# Mutating a minibinder against an SbsA Ig-like domain-containing protein

The target is an SbsA Ig-like domain-containing protein from a Chloroflexota bacterium.

Target sequence: MLLGHGPTVLSFDVVPTAPGYQVRVKFDADLRPETVTTDTIKVRDSDGKLVISQIAFDPDNHTATLTLTLRPGSTYQLVVTTGVTDVNGVTMADEYHASLVISG

Starting minibinder: RPFLEEIGPGDFDIEEVESDPNWVAYENMSKEQREALVEQAAEALGVDEDELKDAEMYVNFAPGEPPVLLLRRDDGEWYLFRFLQ

The predicted pose of the binder on its target:
Amino acid sequence: MLLGHGPTVLSFDVVPTAPGYQVRVKFDADLRPETVTTDTIKVRDSDGKLVISQIAFDPDNHTATLTLTLRPGSTYQLVVTTGVTDVNGVTMADEYHASLVISG
Amino acid sequence: RPFLEEIGPGDFDIEEVESDPNWVAYENMSKEQREALVEQAAEALGVDEDELKDAEMYVNFAPGEPPVLLLRRDDGEWYLFRFLQ
């Protein structure tokens, strides 16, 4: 089977947007848009509490963008769950976790 | 340490809030986001979460503006909060 390896996270970045932040997550494949949600892509603070966000998905660039408030000088965790699914119905193989260190 | 800070009411039109896609109604949020919002709002108001069970809530995510929470309690009073960094 040469198809159906599921999507992976290629990169992410944190962009200051006065007065908040955006976290942009880029994938290596076309995704089912309905699987790109704040339940499947989210940010938690150092206590594990959810940071309230809005998510938008750009299918042409395979990029999910979260709009949220983050505290400068703090560390957060980006979580991309295995609920994220490509157009062929194949989910991510493993959860993606990354630290977001917000400059003070 | 609170996640929300009350900033007092501005003039707003609830009809505009309900029709503006930048305002996300609580009922349209994910379950985990709804739970987090109730916890944060209850903390900010100094009340138990159960006191907010009938509250109406909207969060604004307009580009270029700070995210804000608009909350209406069952007494009809509106509260406006900003999300703290």

All structures and effects on binding here come from prediction, so they are plausible estimates and not measurements.

## Trial 1: Phe3Tyr

Phe3Tyr is predicted to bind much more tightly than the starting design. In the binder's N-terminal loop, Phe3 rests against target Lys49. Tyrosine keeps that contact and adds a hydrogen bond to target Asp45, so its hydroxyl appears to suit this charged patch.

Nearby, binder Arg1 gains a salt bridge to target Asp45, and the backbone of binder Pro2 bonds to target Arg71. Binder Gln85 gives up its packing against target Thr69 but bonds to the backbone of target Ile52. This variant becomes the current lead.

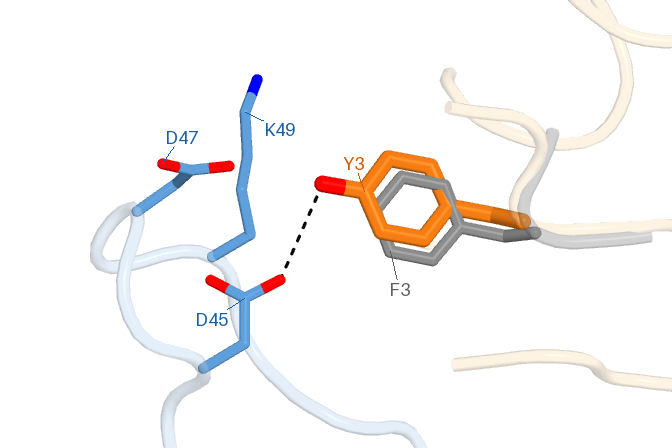
Phe3Tyr, with the old side chain in gray, the new one in orange and target Asp45, Asp47 and Lys49 in blue. The close-ups each come from a single predicted structure, whose polar contacts are dashed; only those that persist from model to model count as bonds in the text.

## Trial 2: Glu18Lys + Ala41Leu

Glu18Lys + Ala41Leu ranks far worse than the current lead and is dropped. The positions lie in the binder's first and second helices, and neither holds a lasting contact with the target before or after mutation.

Binder Tyr3 gains contact with target Arg71, but binder Arg1 loses its salt bridge to target Asp45, and binder Gln85 loses its hold on target Val51 and Ile52. The effect is presumably indirect, and this trial alone cannot divide it between the two mutations.

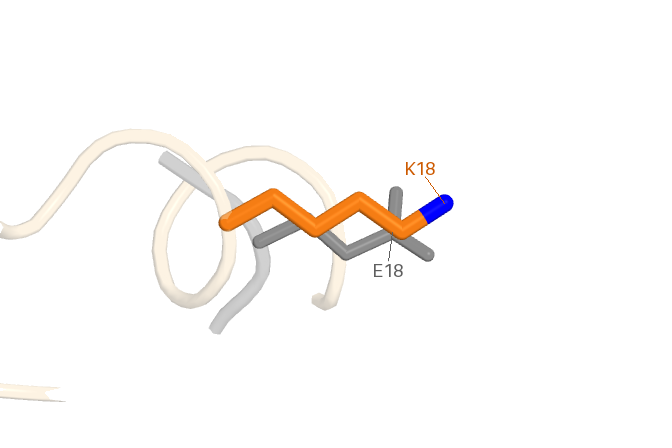
Glu18Lys, with no target residue near enough to draw.

## Trial 3: Glu6Asp

Glu6Asp is expected to hurt binding, so Glu6 stays. This residue in the binder's first strand keeps its charge and shortens by one carbon, and neither version engages the target. Even so, the salt bridge from binder Arg1 to target Asp45 disappears, as do binder Gln85's contacts with target Ile52. Aspartate is generally less suited to strands, which might unsettle the binder's termini.

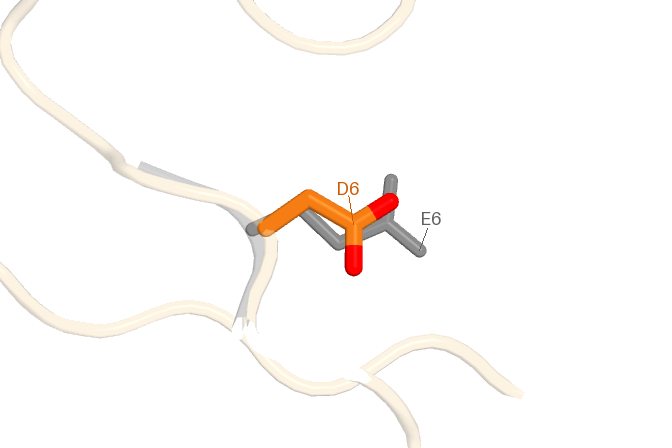
Glu6Asp, with no target residue close enough to appear.

## Trial 4: Pro2Asp

Pro2Asp comes out behind in the prediction and is not kept. Binder Pro2 hydrogen bonds through its backbone to target Arg71, whereas aspartate only grazes that arginine despite its complementary charge. Binder Arg1 also loses contact with target Arg71, and binder Gln85 with target Ile52. Proline's rigidity may hold this loop in a useful shape.

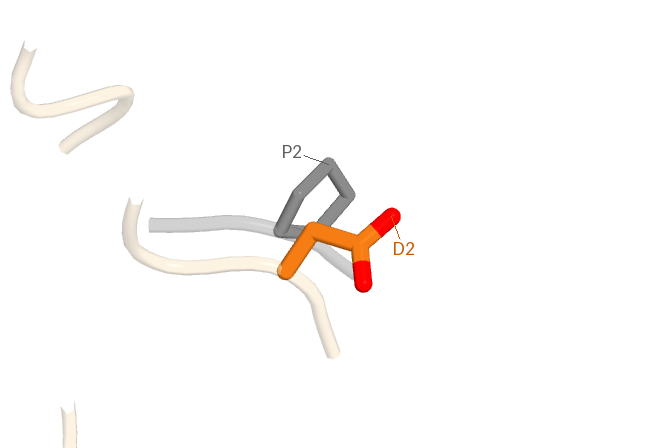
Pro2Asp, shown without target residues because none is close enough.

## Trial 5: Glu18Lys

Glu18Lys on its own ranks worse, and the current lead stands. Neither side chain at this position in the binder's first helix settles against the target, and the contacts do not explain the result. The penalty is smaller than in trial 2, which suggests that Ala41Leu adds a cost of its own there.

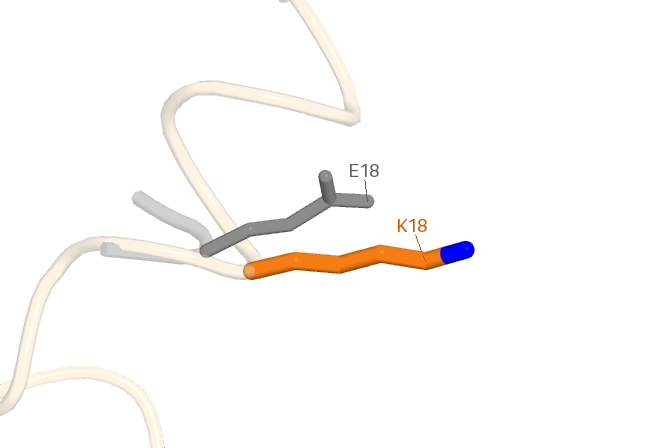
Glu18Lys as a single mutation, with no target residue within drawing range.

## Trial 6: Met29Ile + Gln85Asp

Met29Ile + Gln85Asp is predicted to bind much more weakly and is set aside. Binder Met29, in a loop, only brushes target Ile52, and isoleucine loses even that. The binder's C-terminal Gln85 lies against target Val51 and Ile52, bonds to the backbones of target Ile52 and Thr69, and uses its own backbone to bond to target Tyr76. Aspartate retains only faint contact with target Thr69 and Arg71.

Binder Arg1 and Pro2 also release target Arg71, and binder Ala36 leaves target Leu50, although new packing appears at target Gln54 and Leu68. Loosening of the termini is a plausible cause, but neither mutation is tested alone.

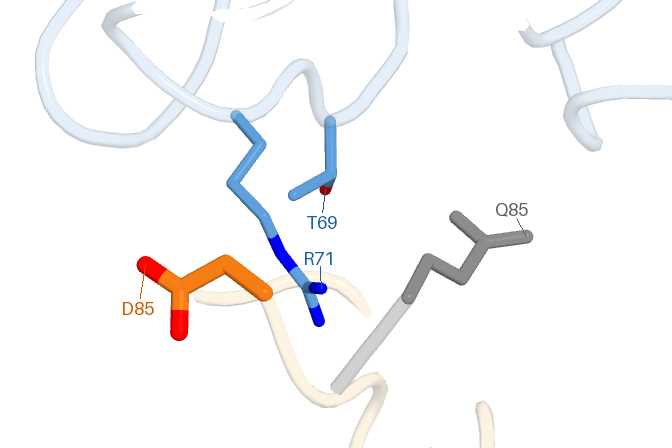
Gln85Asp near target Thr69 and Arg71, with the old binder laid onto the new pose.

## Trial 7: Ala36Arg + Phe61Arg

Ala36Arg + Phe61Arg comes out far ahead in the prediction. In the binder's second helix, Ala36 contacts only target Leu50. Arginine lies along both Lys49 and Leu50 and bonds to the Leu50 backbone. In a binder loop, Phe61 rests on target Ser53 and Gln54, while its replacement contacts Thr38 and Gln54 and bonds to the Ser53 backbone. Both arginines seem to pair a long packing surface with a tip that can donate hydrogen bonds to exposed backbone, though their separate contributions are unresolved here.

New hydrogen bonds join binder Gln33 to target Asp39 and the backbone of binder Gly64 to target Gln54. The variant ranks higher despite losing the links from binder Arg1 and Tyr3 to target Asp45 and from binder Ser30 to target Thr38. It becomes the current lead, carrying Tyr3, Arg36 and Arg61.

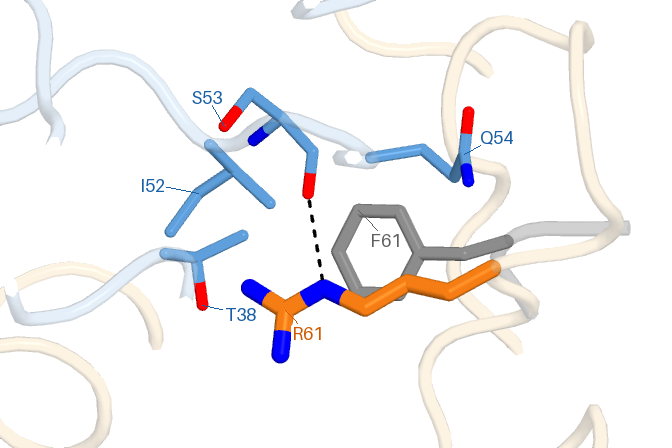
Phe61Arg beside target Thr38, Ile52, Ser53 and Gln54, with the old binder laid onto the new pose.

## Trial 8: Pro67Ala

With Pro67Ala, predicted binding is much weaker, so the proline is retained. Its ring, in a binder loop, sits against target Ile52 and Ser53. Alanine loses both and makes only glancing contact with target Thr69, while binder Arg61 comes away from target Thr38. Proline probably supplies both a nonpolar surface and the stiffness that positions this loop.

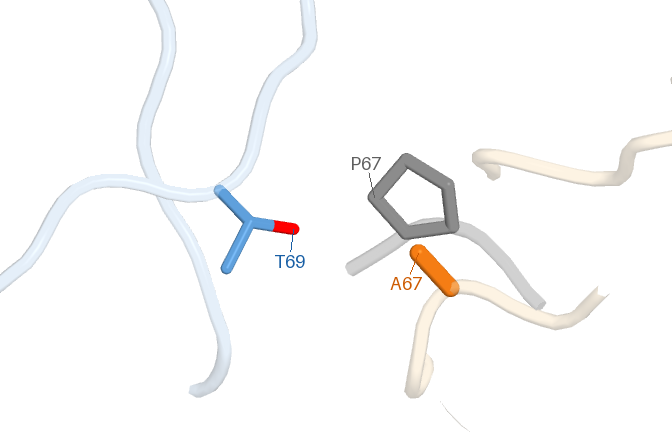
Pro67Ala near target Thr69, with the old binder laid onto the new pose.

## Trial 9: Gln33Leu

Gln33Leu ranks far below the current lead and is discarded. From the binder's second helix, Gln33 hydrogen bonds to target Thr38 and Asp39 while leaning on target Leu50. Leucine keeps Leu50 and adds target Ile52, but its side chain cannot form hydrogen bonds.

Binder Arg61 gains a bond to target Thr38, while packing is lost between binder Arg36 and target Leu50, binder Glu39 and target Lys49, and binder Pro66 and target Leu68. The polar amide appears to matter more here than extra hydrophobic contact.

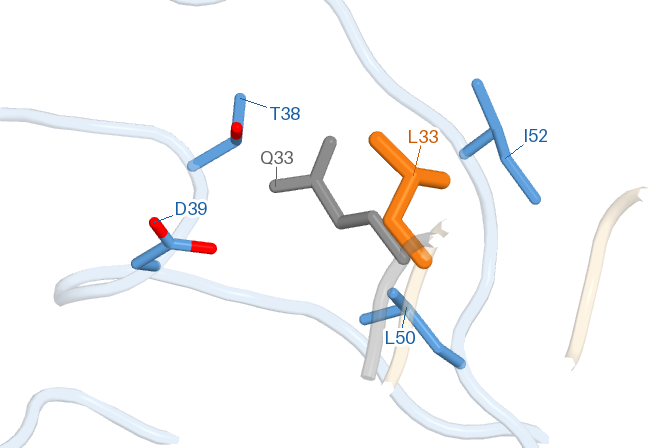
Gln33Leu among target Thr38, Asp39, Leu50 and Ile52.

## Trial 10: Gln85Asn

Gln85Asn ranks about level with the current lead, which keeps Gln85. The shorter amide at the binder's C-terminus still contacts target Val51 and forms hydrogen bonds with target Thr69 and Tyr76. It loses target Ile52, which binder Gln33 now touches. Glutamine's full reach therefore seems dispensable.

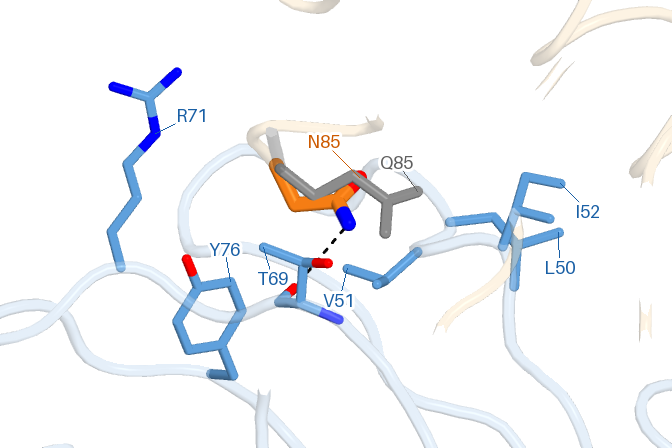
Gln85Asn with target Leu50, Val51, Ile52, Thr69, Arg71 and Tyr76.

## Trial 11: Arg1Thr + Glu39Arg

Arg1Thr + Glu39Arg is expected to hurt badly and is not adopted. In the current lead, binder Arg1 lies against target Arg71 despite their shared charge, and binder Glu39, in the second helix, forms a salt bridge with target Lys49. The variant cannot be placed reliably on the target, so its contacts are unknown. Putting a positive charge opposite Lys49 is a likely problem, but the threonine may also contribute.

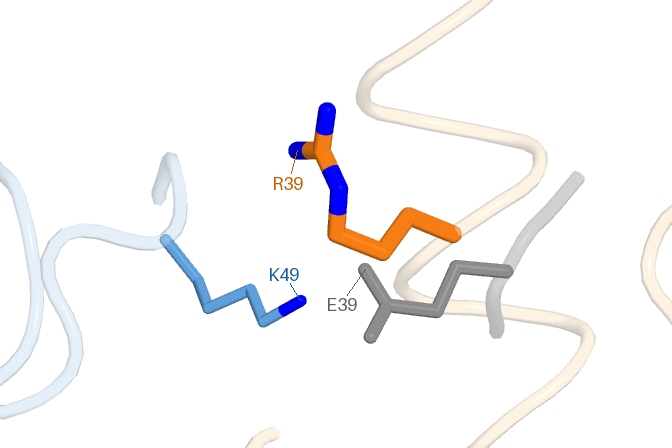
Glu39Arg beside target Lys49, with the variant laid onto the earlier design's pose.

## Trial 12: Glu32Arg + Gly64Ala

Glu32Arg + Gly64Ala falls far behind in the prediction, and neither is carried forward. Binder Glu32, in the second helix, forms salt bridges with the target's strand residues Lys42 and Arg44 and rests on target Leu50. Binder Gly64 bonds to target Gln54 through its backbone.

The prediction finds no dependable binding arrangement for the variant. Arginine would be expected to repel the basic pair, and alanine could strain a loop shaped around glycine. Either or both could be responsible.

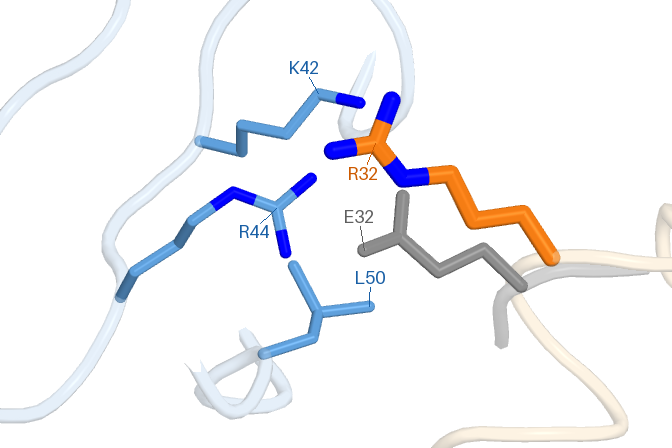
Glu32Arg near target Lys42, Arg44 and Leu50, with the variant laid onto the earlier design's pose.

## Trial 13: Arg1Asp + Phe83Tyr

Arg1Asp + Phe83Tyr ranks much worse, leaving the current lead in place. Binder Asp1 removes the positive charge beside target Arg71 and bonds to it through the backbone, but forms no salt bridge, and binder Pro2 loses its own bond to that arginine.

In the binder's fifth strand, Phe83 contacts target Ile52 and makes a backbone hydrogen bond to target Thr69. Tyrosine touches both but lacks the bond. Binder Gln85 shifts toward target Thr69, losing its packing with target Val51 and its bond to target Ile52. The termini appear less well seated, though the blame cannot be assigned to one mutation.

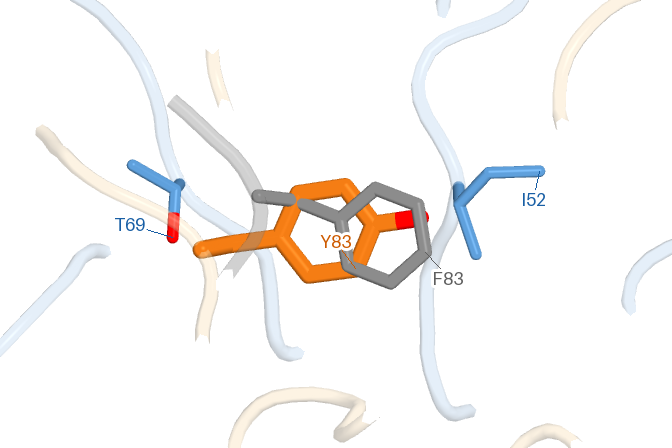
Phe83Tyr next to target Ile52 and Thr69.

## Trial 14: Pro66Leu

Pro66Leu leaves predicted binding essentially unchanged, and Pro66 stays. This binder loop residue contacts target Pro19, Thr67 and Leu68, and leucine extends the patch to target Gly20 and Thr69. There is room for a larger side chain, but the added surface may be offset by the loss of proline's rigidity.

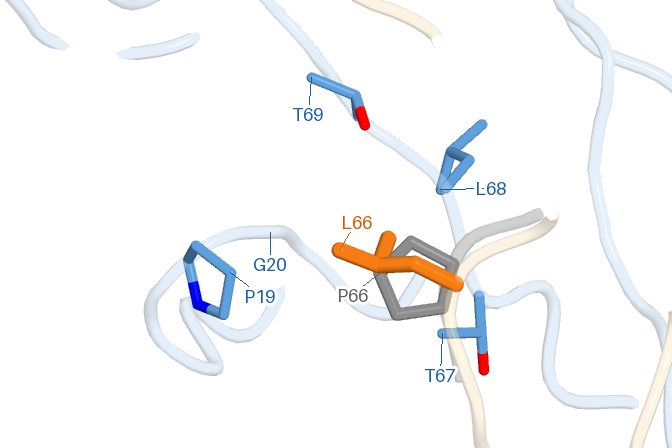
Pro66Leu with target Pro19, Gly20, Thr67, Leu68 and Thr69.

## Trial 15: Arg36Ala

Arg36Ala, a return to the starting residue, is predicted to bind more weakly, so Arg36 is kept. Alanine gives up the packing along target Lys49 and Leu50 and the bond to the Leu50 backbone, and only skims target Leu50 and Ile52. Binder Gln85 also loses its packing against target Ile52. This reversion isolates one mutation from trial 7 and shows that Arg36 contributes to the predicted gain.

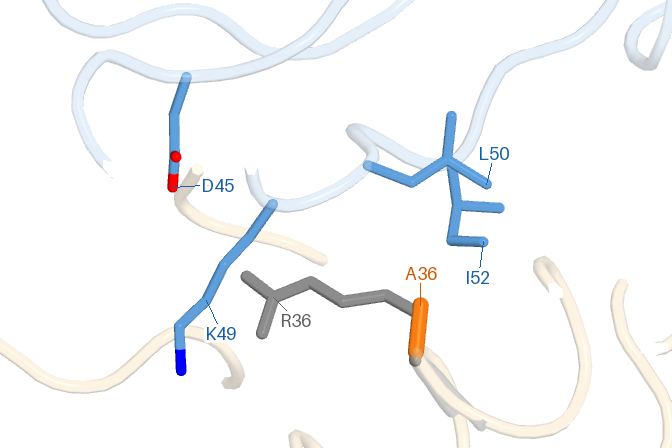
Arg36Ala near target Asp45, Lys49, Leu50 and Ile52.

## Trial 16: Glu39Asp + Pro66Val

Glu39Asp + Pro66Val comes out far behind and is dropped. Its placement on the target is too uncertain to read contacts from. Aspartate keeps the charge of binder Glu39 but may be too short to reach target Lys49, and it is less favorable in a helix. Valine, branched next to the backbone, may fit the patch at target Pro19, Thr67 and Leu68 less well than proline or leucine. These possibilities remain unseparated.

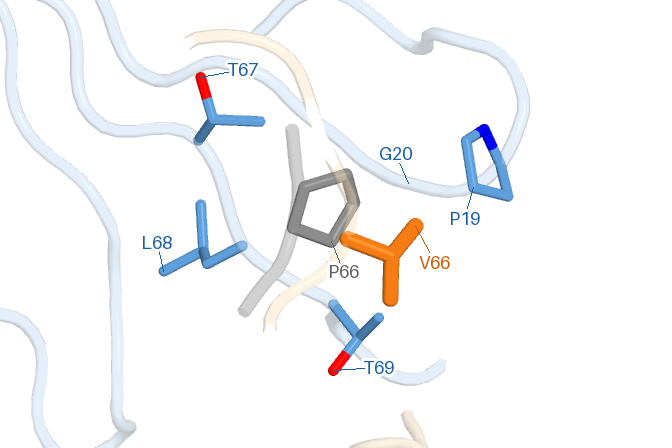
Pro66Val near target Pro19, Gly20, Thr67, Leu68 and Thr69, with the variant laid onto the earlier design's pose.

## Trial 17: Arg1Lys + Gln85Glu

Arg1Lys + Gln85Glu makes little difference to the ranking and does not replace the current lead. Binder Lys1 lies against target Arg71 much as arginine does. Binder Glu85 gives up glutamine's contacts with target Val51, Ile52 and Thr69, forms a salt bridge with target Arg71 and bonds to target Tyr76. It also approaches the negatively charged target Asp45, so gains and losses may cancel. An acid is tolerated at position 85 in this setting, which makes charge alone an unlikely explanation for trial 6.

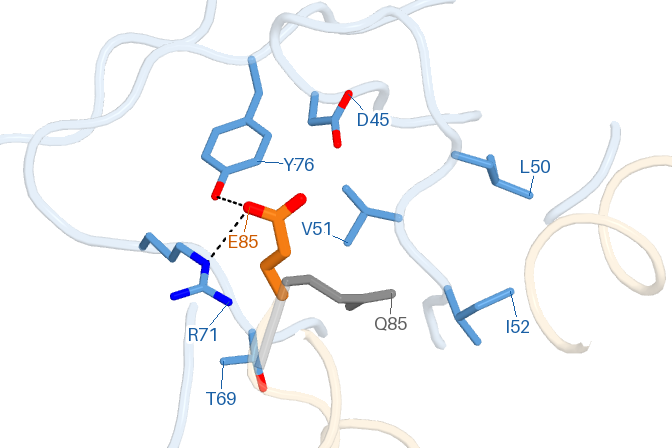
Gln85Glu with target Asp45, Leu50, Val51, Ile52, Thr69, Arg71 and Tyr76.

## Trial 18: Arg61Glu

Arg61Glu is expected to weaken binding greatly, and Arg61 is retained. Glutamate in this binder loop still touches target Gln54, but loses target Thr38 and the bond to the target Ser53 backbone. Binder Gln33 also loses its bond to target Asp39. The site seems to favor a long hydrogen-bond donor, a role that a carboxylate cannot fill.

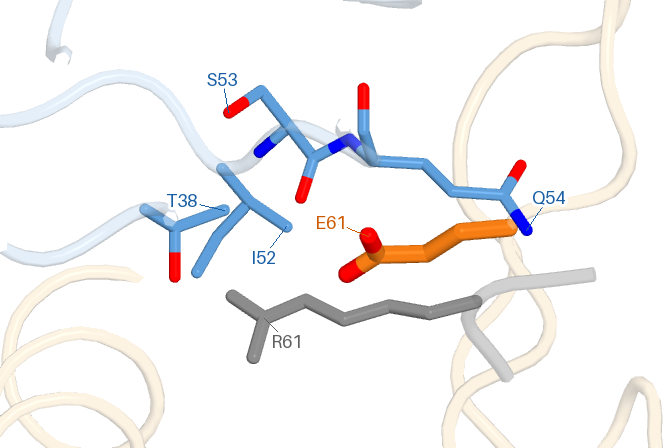
Arg61Glu beside target Thr38, Ile52, Ser53 and Gln54.

## The final design

The best design is the one from trial 7, carrying Phe3Tyr + Ala36Arg + Phe61Arg. It ranks far better than the start, and its interface is predicted with confidence.

Final sequence: RPYLEEIGPGDFDIEEVESDPNWVAYENMSKEQRERLVEQAAEALGVDEDELKDAEMYVNRAPGEPPVLLLRRDDGEWYLFRFLQ

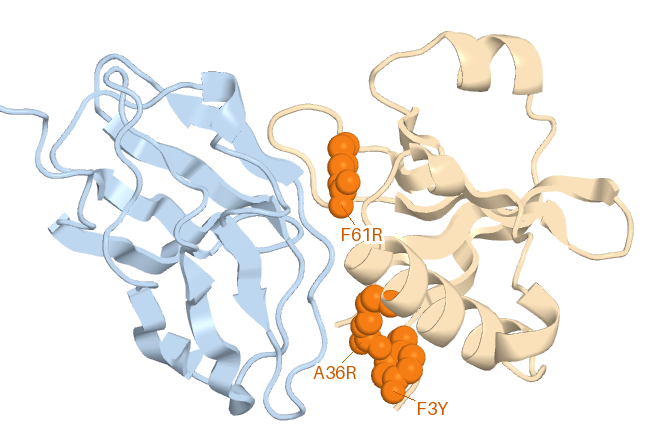
The final complex, with the target in pale blue, the binder in pale orange and the side chains that differ from the start as orange spheres.

## What this target wants from a binder

The predictions favor a binder that covers the target's loop from Lys49 to Ser53 and bonds to its exposed backbone. Arginine at binder positions 36 and 61 does this, ranking above alanine at 36 and far above glutamate at 61. Binder Leu37, Pro67 and Phe83 provide nonpolar cover for target Ile52, and shrinking Pro67 is strongly disfavored.

Around that loop, the predictions favor matched polar groups. Binder position 33 needs a hydrogen-bonding side chain such as glutamine for target Thr38 and Asp39. Binder Glu32 complements target Lys42 and Arg44, and binder Glu39 complements target Lys49. Both glutamates are best kept, although they are only changed alongside other mutations.

At the binder's termini, proline is preferred to aspartate at position 2. Tyrosine is preferred to phenylalanine at position 3, though its bond to target Asp45 does not persist in the final model. Binder position 66 accepts leucine, and position 85 accepts asparagine or, alongside Lys1, glutamate, all without predicted gain.

The predictions argue against trading hydrogen bonds for hydrophobic contact at position 33 and against reversing charges at the interface. Positions away from the target also need care, since both Glu6Asp and Glu18Lys lower the ranking.